# Shaping a nanobody against a GAF domain-containing protein

How does a binder hold a surface that mixes acids, bases, exposed backbone and small hydrophobic patches? Covering a charged or polar group takes away its water, a cost that a partner must repay, while nonpolar patches ask for a good fit in shape. Our target, a GAF domain-containing protein from Amycolatopsis, poses both demands at one site. All structures and outcomes here come from computation, so each verdict reflects a predicted interface rather than a measured affinity.

Target sequence: MELPEPTTTASPLLDDVTGALESLTAVLRQEDDFRILLRHVCLEVRRAIPGVAEASITLVRADEPHTASATAAVVSELDGDQYRLGDGPCLEAVRSGKIVRTSVTDAAERWPAFASGAMEAGFGSFLAAPLVADEEYTGAVNCYGRQDDGFEEIEAQLLELYTTAVEAVFRVYHRYVEARETADHLRTALTSRAVIDQAKGMLMAIRRIGADDAFAVLVEQSQRENVKLREIAERFVERVVSSGVV

Starting nanobody: QVQLVESGGGSVQAGGSLRLSCAASGSISNIQGMAWFRQAPGKGREGVAVILSDTYYADAVKGRFTISQDNAKNTLYLQMNSLKPEDTAMYYCAAGYFKINVRGNIPGDFAKYWGQGTQVTVSS

Predicted complex (target, then binder):
């Protein structure tokens, strides 16, 4: 069981956040599973930001918010209550683009249902920072604290510093995934081209026709059978090879 | 393809007013809001005003500038009153994702679309 980090000086606070940034970079280099990255962000926020008892990440796609990661089931449930109501301090952070910092008592004026649930769960304070990386990775990092005065301006500034780096990491991750998908599509296309070229070459030799005519034969058969051109080519090559033709 | 085209810039005496317009064309999708930025000679681009769920203004223009939007015309406006020489800059329309820093700055890093800009010059 981990103990809360002390909050007494600025130098140790900066060291903790710096350590969280270094850990985030290391996870990115080792992991290509986005869920593991999000889990790591939640754990590091809880460790590095003073007064955070539990943390979660809200992601929004097509105006549909959901909790993508959480350090405890209870905060995932509190987040979900906000989504069902369409209102709450997490959604306010997402929509306003501003950090939301509030005691749970003060939150009762604007968000009475959220405040009631948070009090029942033993939380006294809430801090959320918006995430803005690109069209797929928008949302907020949510922090729940036990004390009414658990989050002050310094904690908001530390969270903003960390979330700025998290946004940069999300952009790199997204570009990496796009590049890998492009490479996979290219690999598939090159493999298909290779077997189609083999089939064309065999057809050219067997039927004494030009390359364009050989391609047209394969395309016509693909259309007639409603089968991908690559599969037609693969079957032809296999048939030629298995028939003993050298 | 989205295009943003600014208009309404010009020269004005200190204390005067100008109204900037930004016409958006094309299919705008996956944006959170719209904003105005400005860049003075020799300085970095800075956020002036943004419309998200509500409006927000940089301290330097608060109370003098008003951002507004006509959704039917896909047009963003910036009404600039009580202009000062330090308001002299190239003004840019932007659309995309925005946030407001704890210190009140509006970063442009997440803007998806930018206009070409319109010059505003305020003489003393």
């Amino acid at each position: 069981m981990e103990l809360p980090e002390p909050t007494t000086t600025a130098s140790p606070l900066l060291d903790d956040v710096t350590g969280a940034l270094e850990s985030l970079t290391a996870v990115l280099r080792q992991e290509d599973d986005f869920r593991i990255l999000l889990r790591h962000v939640c754990l590091e926020v809880r460790r590095a930001i003073p007064g955070v008892a539990e943390a979660s990440i809200t992601l929004v796609r097509a105006d549909e918010p959901h909790t993508a990661s959480a350090t405890a089931a209870v905060v995932s449930e509190l987040d979900g209550d906000q989504y069902r109501l369409g209102d709450g301090p997490c959604l306010e952070a997402v929509r306003s683009g501003k950090i939301v910092r509030t005691s749970v008592t003060d939150a009762a004026e604007r968000w009475p249902a959220f405040a009631s649930g948070a009090m029942e769960a033993g939380f006294g304070s809430f801090l959320a920072a918006p995430l803005v990386a690109d069209e797929e990775y928008t949302g907020a990092v949510n922090c729940y604290g036990r004390q009414d005065d658990g989050f002050e301006e310094i904690e908001a500034q530390l969270l903003e510093l960390y979330t700025t780096a998290v946004e940069a990491v999300f952009r790199v991750y997204h570009r990496y995934v796009e590049a890998r998908e492009t490479a996979d599509h290219l690999r598939t296309a090159l493999t298909s081209r290779a077997v189609i070229d083999q089939a064309k070459g065999m057809l050219m030799a067997i039927r004494r026709i030009g390359a364009d005519d050989a391609f047209a034969v394969l395309v016509e058969q693909s259309q007639r059978e409603n089968v991908k051109l690559r599969e037609i080519a693969e079957r032809f090559v296999e048939r030629v090879v298995s028939s003993g033709v050298v | 393809q989205v295009q943003l085209v600014e208009s309404g810039g010009g020269s004005v005496q200190a204390g005067g007013s100008l109204r900037l317009s930004c016409a958006a064309s094309g299919s705008i999708s996956n944006i959170q809001g719209m904003a105005w930025f400005r860049q003075a000679p020799g300085k970095g681009r800075e956020g002036v005003a943004v419309i998200l769920s509500d409006t927000y203004y940089a301290d330097a223009v608060k109370g003098r500038f008003t951002i507004s939007q006509d959704n039917a015309k896909n047009t963003l406006y910036l009404q600039m009153n009580s202009l000062k020489p330090e308001d002299t800059a190239m003004y840019y329309c932007a659309a995309g994702y925005f946030k407001i820093n704890v210190r009140g700055n509006i970063p442009g890093d997440f803007a998806k679309y930018w206009g070409q800009g319109t010059q505003v010059t305020v003489s003393s």

Residues are numbered sequentially along each chain, without an antibody numbering scheme. Each mutant is made from the best design so far, the incumbent, and compared with it.

## Mutant 1: Q32D

Problem: The binder's Q32, in CDR1, hydrogen-bonds to the backbone of target V94. What happens if it becomes aspartate?

Solution: Predicted binding is much weaker, and Q32 stays. The mutant has no reliable placement on the target, so there are no new contacts to read. Aspartate is shorter, charged and unable to donate a side-chain hydrogen bond, any of which could matter.

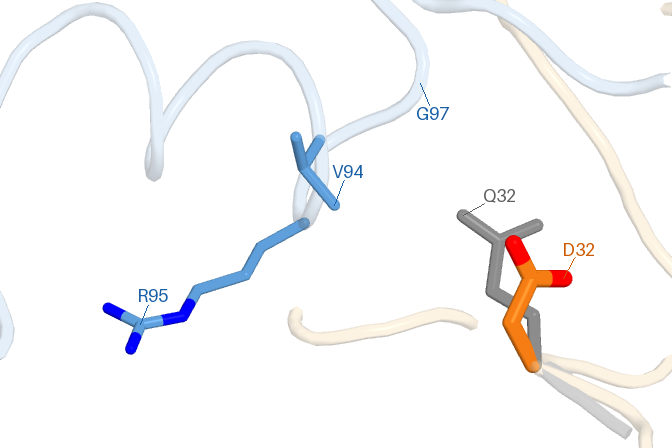
Q32D is laid onto the earlier pose near target V94, R95 and G97, with the old side chain gray, the new one orange and target residues blue. Only one of the repeated predictions is pictured each time, with dashes for its possible hydrogen bonds; the text follows the consensus of the predictions, so the two can differ.

## Mutant 2: N101Y

Problem: In the binder's CDR3, N101 rests against target E160. How does tyrosine fare there?

Solution: It brings a large predicted loss and is dropped. No trustworthy complex emerges, perhaps because the broad, rigid ring is hard to accommodate beside the target helix.

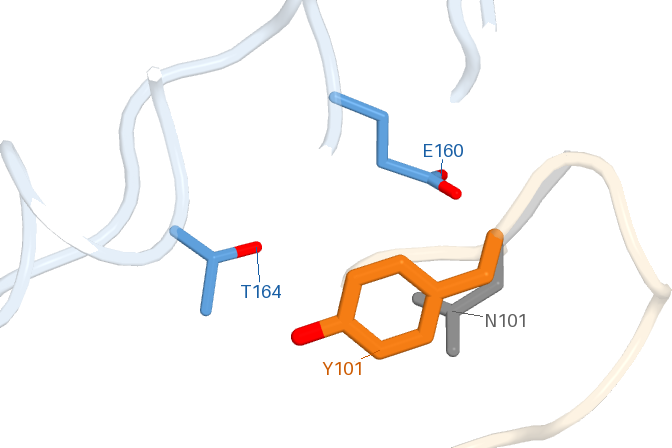
N101Y is shown with target E160 and T164.

## Mutant 3: S53D, K99H and I100F

Problem: Binder S53, in CDR2, touches target R95 and hydrogen-bonds to its backbone. In CDR3, K99 lies against target G97 and P130 and forms a salt bridge with E167, while binder I100 makes a backbone hydrogen bond with target G97 and touches K98. What follows from S53D, K99H and I100F together?

Solution: The combination is predicted to be very damaging, and the incumbent stands. The binding geometry becomes uncertain. Histidine, shorter and mostly neutral, may fail to replace the lysine's salt bridge, but the three effects cannot be separated.

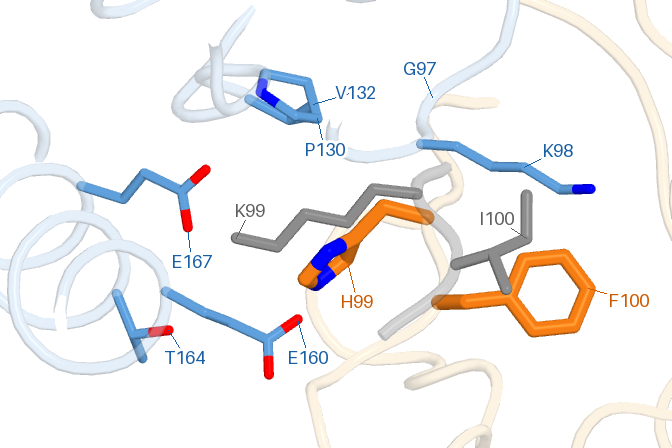
K99H and I100F are laid onto the earlier pose among target residues including G97, K98, P130 and E167.

## Mutant 4: F98P

Problem: F98 in the binder's CDR3 only grazes target G97 and V132. Does changing it to proline matter?

Solution: Predicted binding is far weaker, so F98 remains. The mutant cannot be placed with confidence, and the faint original contacts do not explain why. Proline restricts the backbone and removes its amide hydrogen, which might distort the loop, or the lost ring may have supported the binder itself.

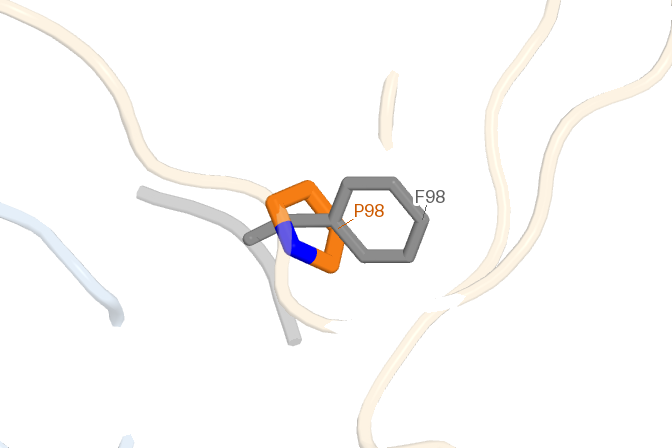
F98P is shown with no target residue near enough to draw.

## Mutant 5: I100R

Problem: Binder I100 pairs its backbone with target G97 and leans on K98. What does arginine do in this CDR3 position?

Solution: The result is a large predicted loss, and isoleucine is kept. There is no dependable structure to inspect. A plausible reading is that isoleucine suits the hydrocarbon stem of target K98, whereas arginine brings extra length and a like charge.

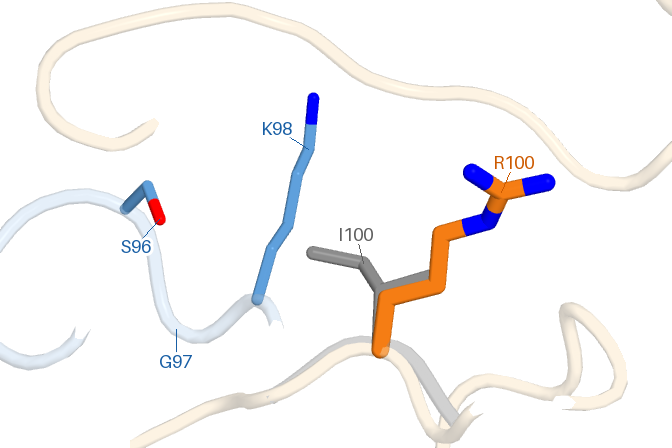
I100R is shown beside target S96, G97 and K98.

## Mutant 6: N101R, F110A and K112R

Problem: Within CDR3, binder N101 touches target E160, binder F110 covers target V132, A133, E167 and R171, and binder K112 just brushes target E135. What is the net effect of N101R, F110A and K112R?

Solution: The set is predicted to be tolerated, with no clear gain, and is not carried forward. R101 forms a salt bridge with target E167, A110 touches target D134, and R112 hydrogen-bonds to the backbone of target E135. Binder K99 adds hydrogen bonds to target P130 and T163, but binder Y97 and V102 lose packing against target V132 and E160, respectively. New polar contacts may roughly offset the lost packing.

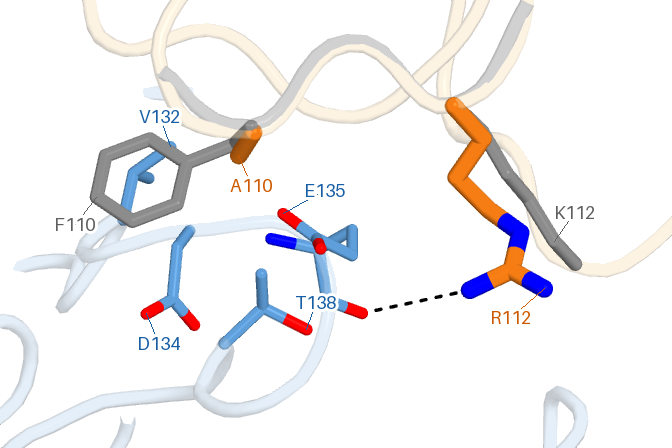
F110A and K112R are shown near target V132, D134, E135 and T138, with the old binder laid onto the new pose.

## Mutant 7: K99S

Problem: Binder K99 reaches past target G97 and P130 to pair with E167. What if this residue alone becomes serine?

Solution: Predicted binding weakens sharply, and lysine stays. No convincing bound arrangement is found. Serine has neither the reach nor the charge for the salt bridge, which suggests that one or both are important here.

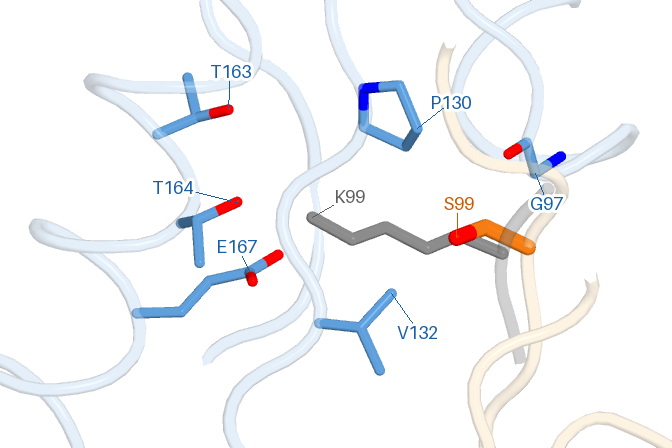
K99S is laid onto the earlier pose near target residues including G97, P130 and E167.

## Mutant 8: N30S, K99G and F110I

Problem: Binder N30, in CDR1, hardly reaches target E135. Binder K99 pairs with target E167, and binder F110 covers the patch around target V132 and R171. How do N30S, K99G and F110I fare together?

Solution: They are predicted to be highly damaging, and none is retained. The complex is too uncertain to interpret. Given K99S, removing the lysine is the leading suspect, although the other mutations may contribute.

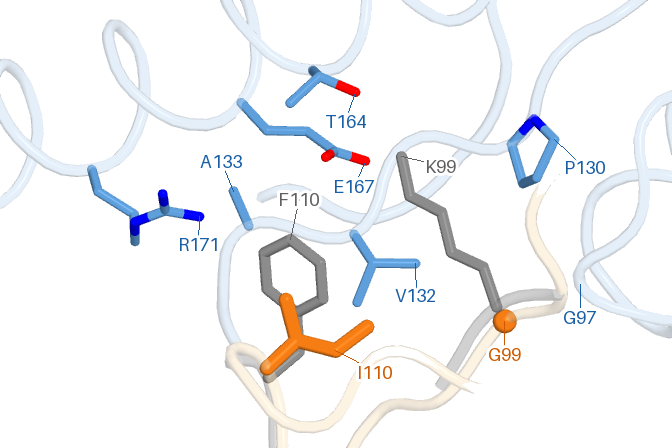
K99G and F110I are laid onto the earlier pose near target residues including P130, V132, E167 and R171.

## Mutant 9: T55P, Y97G and F110N

Problem: Binder T55, in CDR2, has no lasting target contact. In CDR3, Y97 lies against target V132, E135 and T138, and F110 against target V132, A133, E167 and R171. What comes of T55P, Y97G and F110N?

Solution: Predicted binding is stronger, and all three enter the new incumbent. P55 still has no steady contact, and G97 only skims target V132. N110 touches V132 and hydrogen-bonds to its backbone and to target R171, while binder L52 now meets target S96. A small amide may suit this partly charged patch better than a phenyl ring, and glycine may let the loop settle differently. No single mutation can claim the credit.

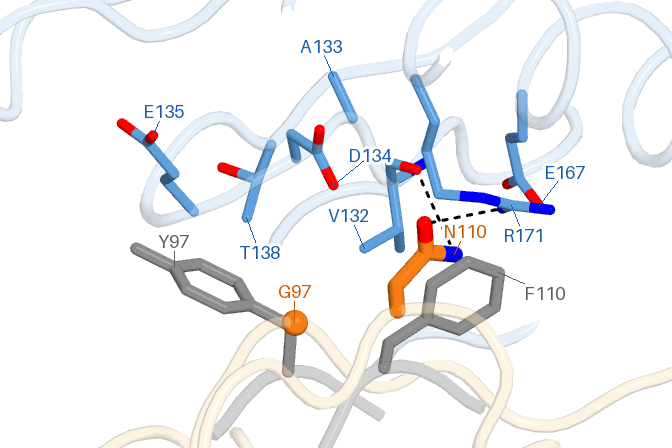
F110N and Y97G are shown with target residues including V132, E135, E167 and R171.

## Mutant 10: V102Y

Problem: V102, in the binder's CDR3, touches target E160 and hydrogen-bonds to it through its own backbone. How does tyrosine compare?

Solution: V102Y gives a predicted gain and joins the incumbent. Y102 keeps the backbone bond and lies against target I99, A156 and Q157, probably filling this partly hydrophobic patch better. Contacts also shift elsewhere: binder N30 and I31 meet target E136 and E135, respectively, and binder Q32 pairs backbones with E135. Binder K99 and N110 each give up an interaction with target V132, so the effect may extend beyond local packing.

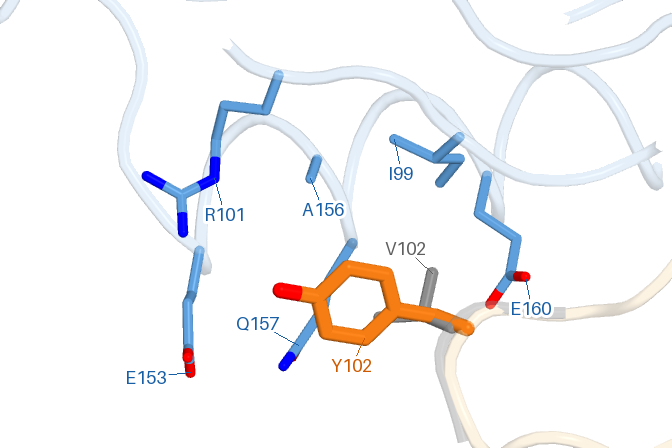
V102Y is shown with target residues including I99, A156, Q157 and E160.

## Mutant 11: N101H, Y102I and N110D

Problem: Binder N101 now only brushes target E160, and binder Y102 covers target I99, A156 and Q157. Binder N110 touches target V132 and hydrogen-bonds to E167 and R171. What do N101H, Y102I and N110D do?

Solution: A large predicted loss leaves the incumbent in place. H101 touches target E160, and I102 retains the tyrosine's contacts while also packing against E160. D110 forms a salt bridge with target R171 but puts its negative charge close to E167. In CDR1, binder N30 and Q32 lose contacts with target E136 and E135. Repulsion between the acids is a plausible cause, though it is not isolated.

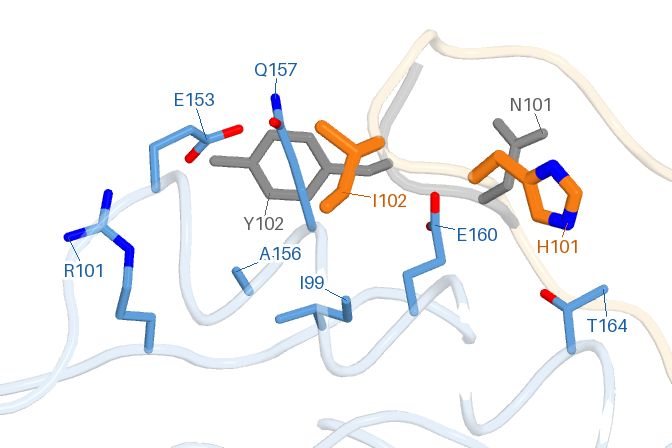
Y102I and N101H are shown with target residues including I99, Q157, E160 and T164.

## Mutant 12: N110T

Problem: Binder N110 hydrogen-bonds to both target E167 and R171 while resting on V132. What changes with threonine?

Solution: Predicted binding is about the same, and the incumbent keeps asparagine. T110 touches target V132 without those hydrogen bonds. Binder K99 gains contact with V132 and a hydrogen bond to target T164, while binder Q32 loses packing with target E135. Either the asparagine's bonds add little, or the new contacts compensate.

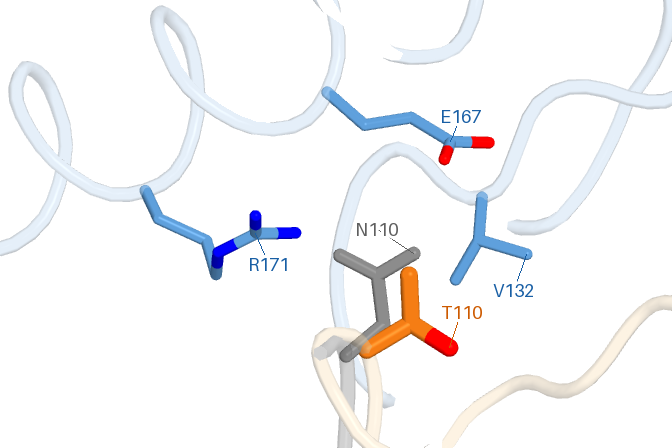
N110T is shown with target V132, E167 and R171.

## Mutant 13: Y102I

Problem: Binder Y102 sits against target I99, A156 and Q157, with its backbone bonded to E160. What does isoleucine do on its own?

Solution: Y102I is predicted to be advantageous and is carried forward. I102 preserves those contacts and adds packing against target E160. Its branched hydrocarbon may fit more snugly than a ring while filling more space than valine. The predicted loss in mutant 11 therefore points to N101H, N110D or their interplay with the rest of that set.

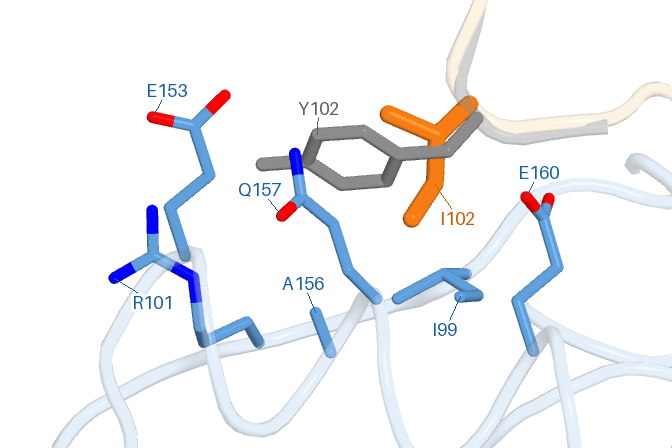
Y102I is shown with target residues including I99, A156, Q157 and E160.

## Mutant 14: N30Y

Problem: In the binder's CDR1, N30 touches target E136. What does tyrosine make of this position?

Solution: There is no appreciable predicted change, so N30 stays. Y30 touches target R61 as well as E136. Contact with such flexible, charged side chains may be worth little once displaced water is accounted for.

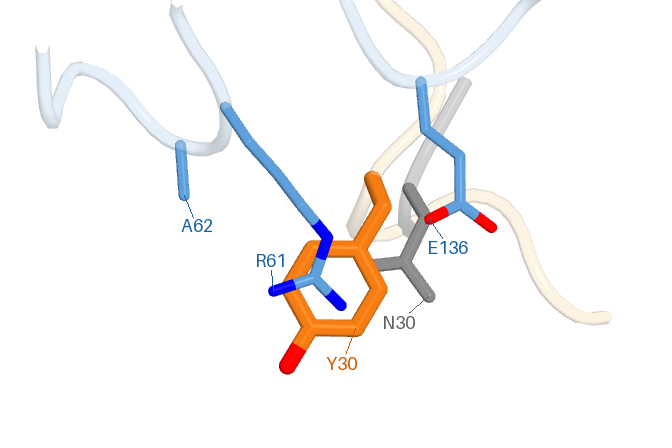
N30Y is shown with target R61, A62 and E136.

## Mutant 15: K99R

Problem: Binder K99 lies along target G97, P130 and E167, forming a salt bridge with the last. How does arginine compare?

Solution: It is predicted to be tolerated without a clear advantage, and lysine is retained. R99 keeps the packing and the salt bridge and adds a hydrogen bond to target T164. Set beside the serine, histidine and glycine mutants, this suggests that a long, positive side chain is what counts.

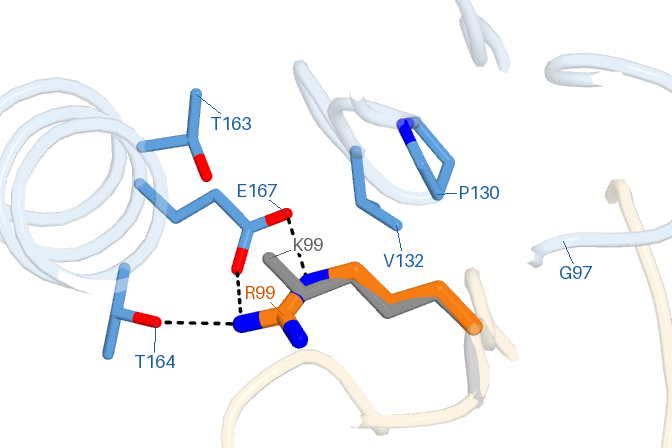
K99R is shown with target residues including G97, P130, T164 and E167.

## The resulting design

The best design is mutant 13, which carries T55P, Y97G, V102I and F110N relative to the start. Its predicted binding is far stronger than the starting nanobody's, and its interface is modelled with confidence.

Final sequence: QVQLVESGGGSVQAGGSLRLSCAASGSISNIQGMAWFRQAPGKGREGVAVILSDPYYADAVKGRFTISQDNAKNTLYLQMNSLKPEDTAMYYCAAGGFKINIRGNIPGDNAKYWGQGTQVTVSS

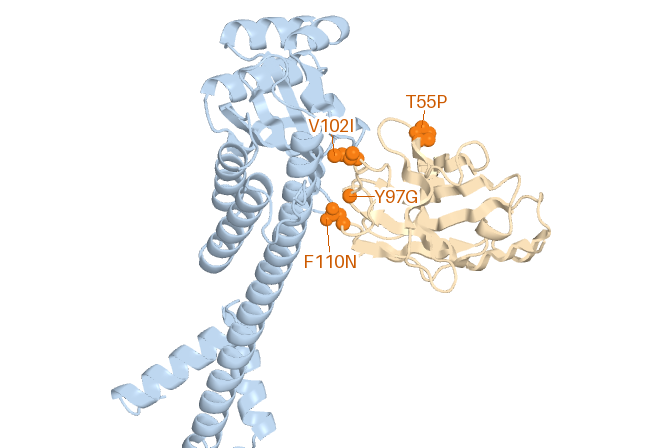
The whole final complex is shown with the target pale blue, the binder pale orange and side chains that differ from the start as orange spheres.

## What does this target want from a binder?

The predictions favor an interface centred on CDR3. They prefer a long cation, lysine or arginine, at binder position 99 to pair with target E167. Isoleucine suits position 100, where the backbone bonds to target G97, and is the best residue tried at 102, against target I99, A156, Q157 and E160. At binder position 110, a small, neutral, polar residue, asparagine or threonine, suits the patch around target V132.

Around this core, binder Q32 and its CDR1 neighbours hold the target stretch from E135 to T138. Binder L52, S53 and Y56 meet target S96, R95 and K98, respectively, and binder K112 forms salt bridges with target E135 and E178.

The predictions argue against aspartate at binder position 32, proline at 98, a short side chain at 99, arginine at 100 and tyrosine at 101. Less certainly, they disfavor an acid at 110, where pairing with target R171 also means approaching E167.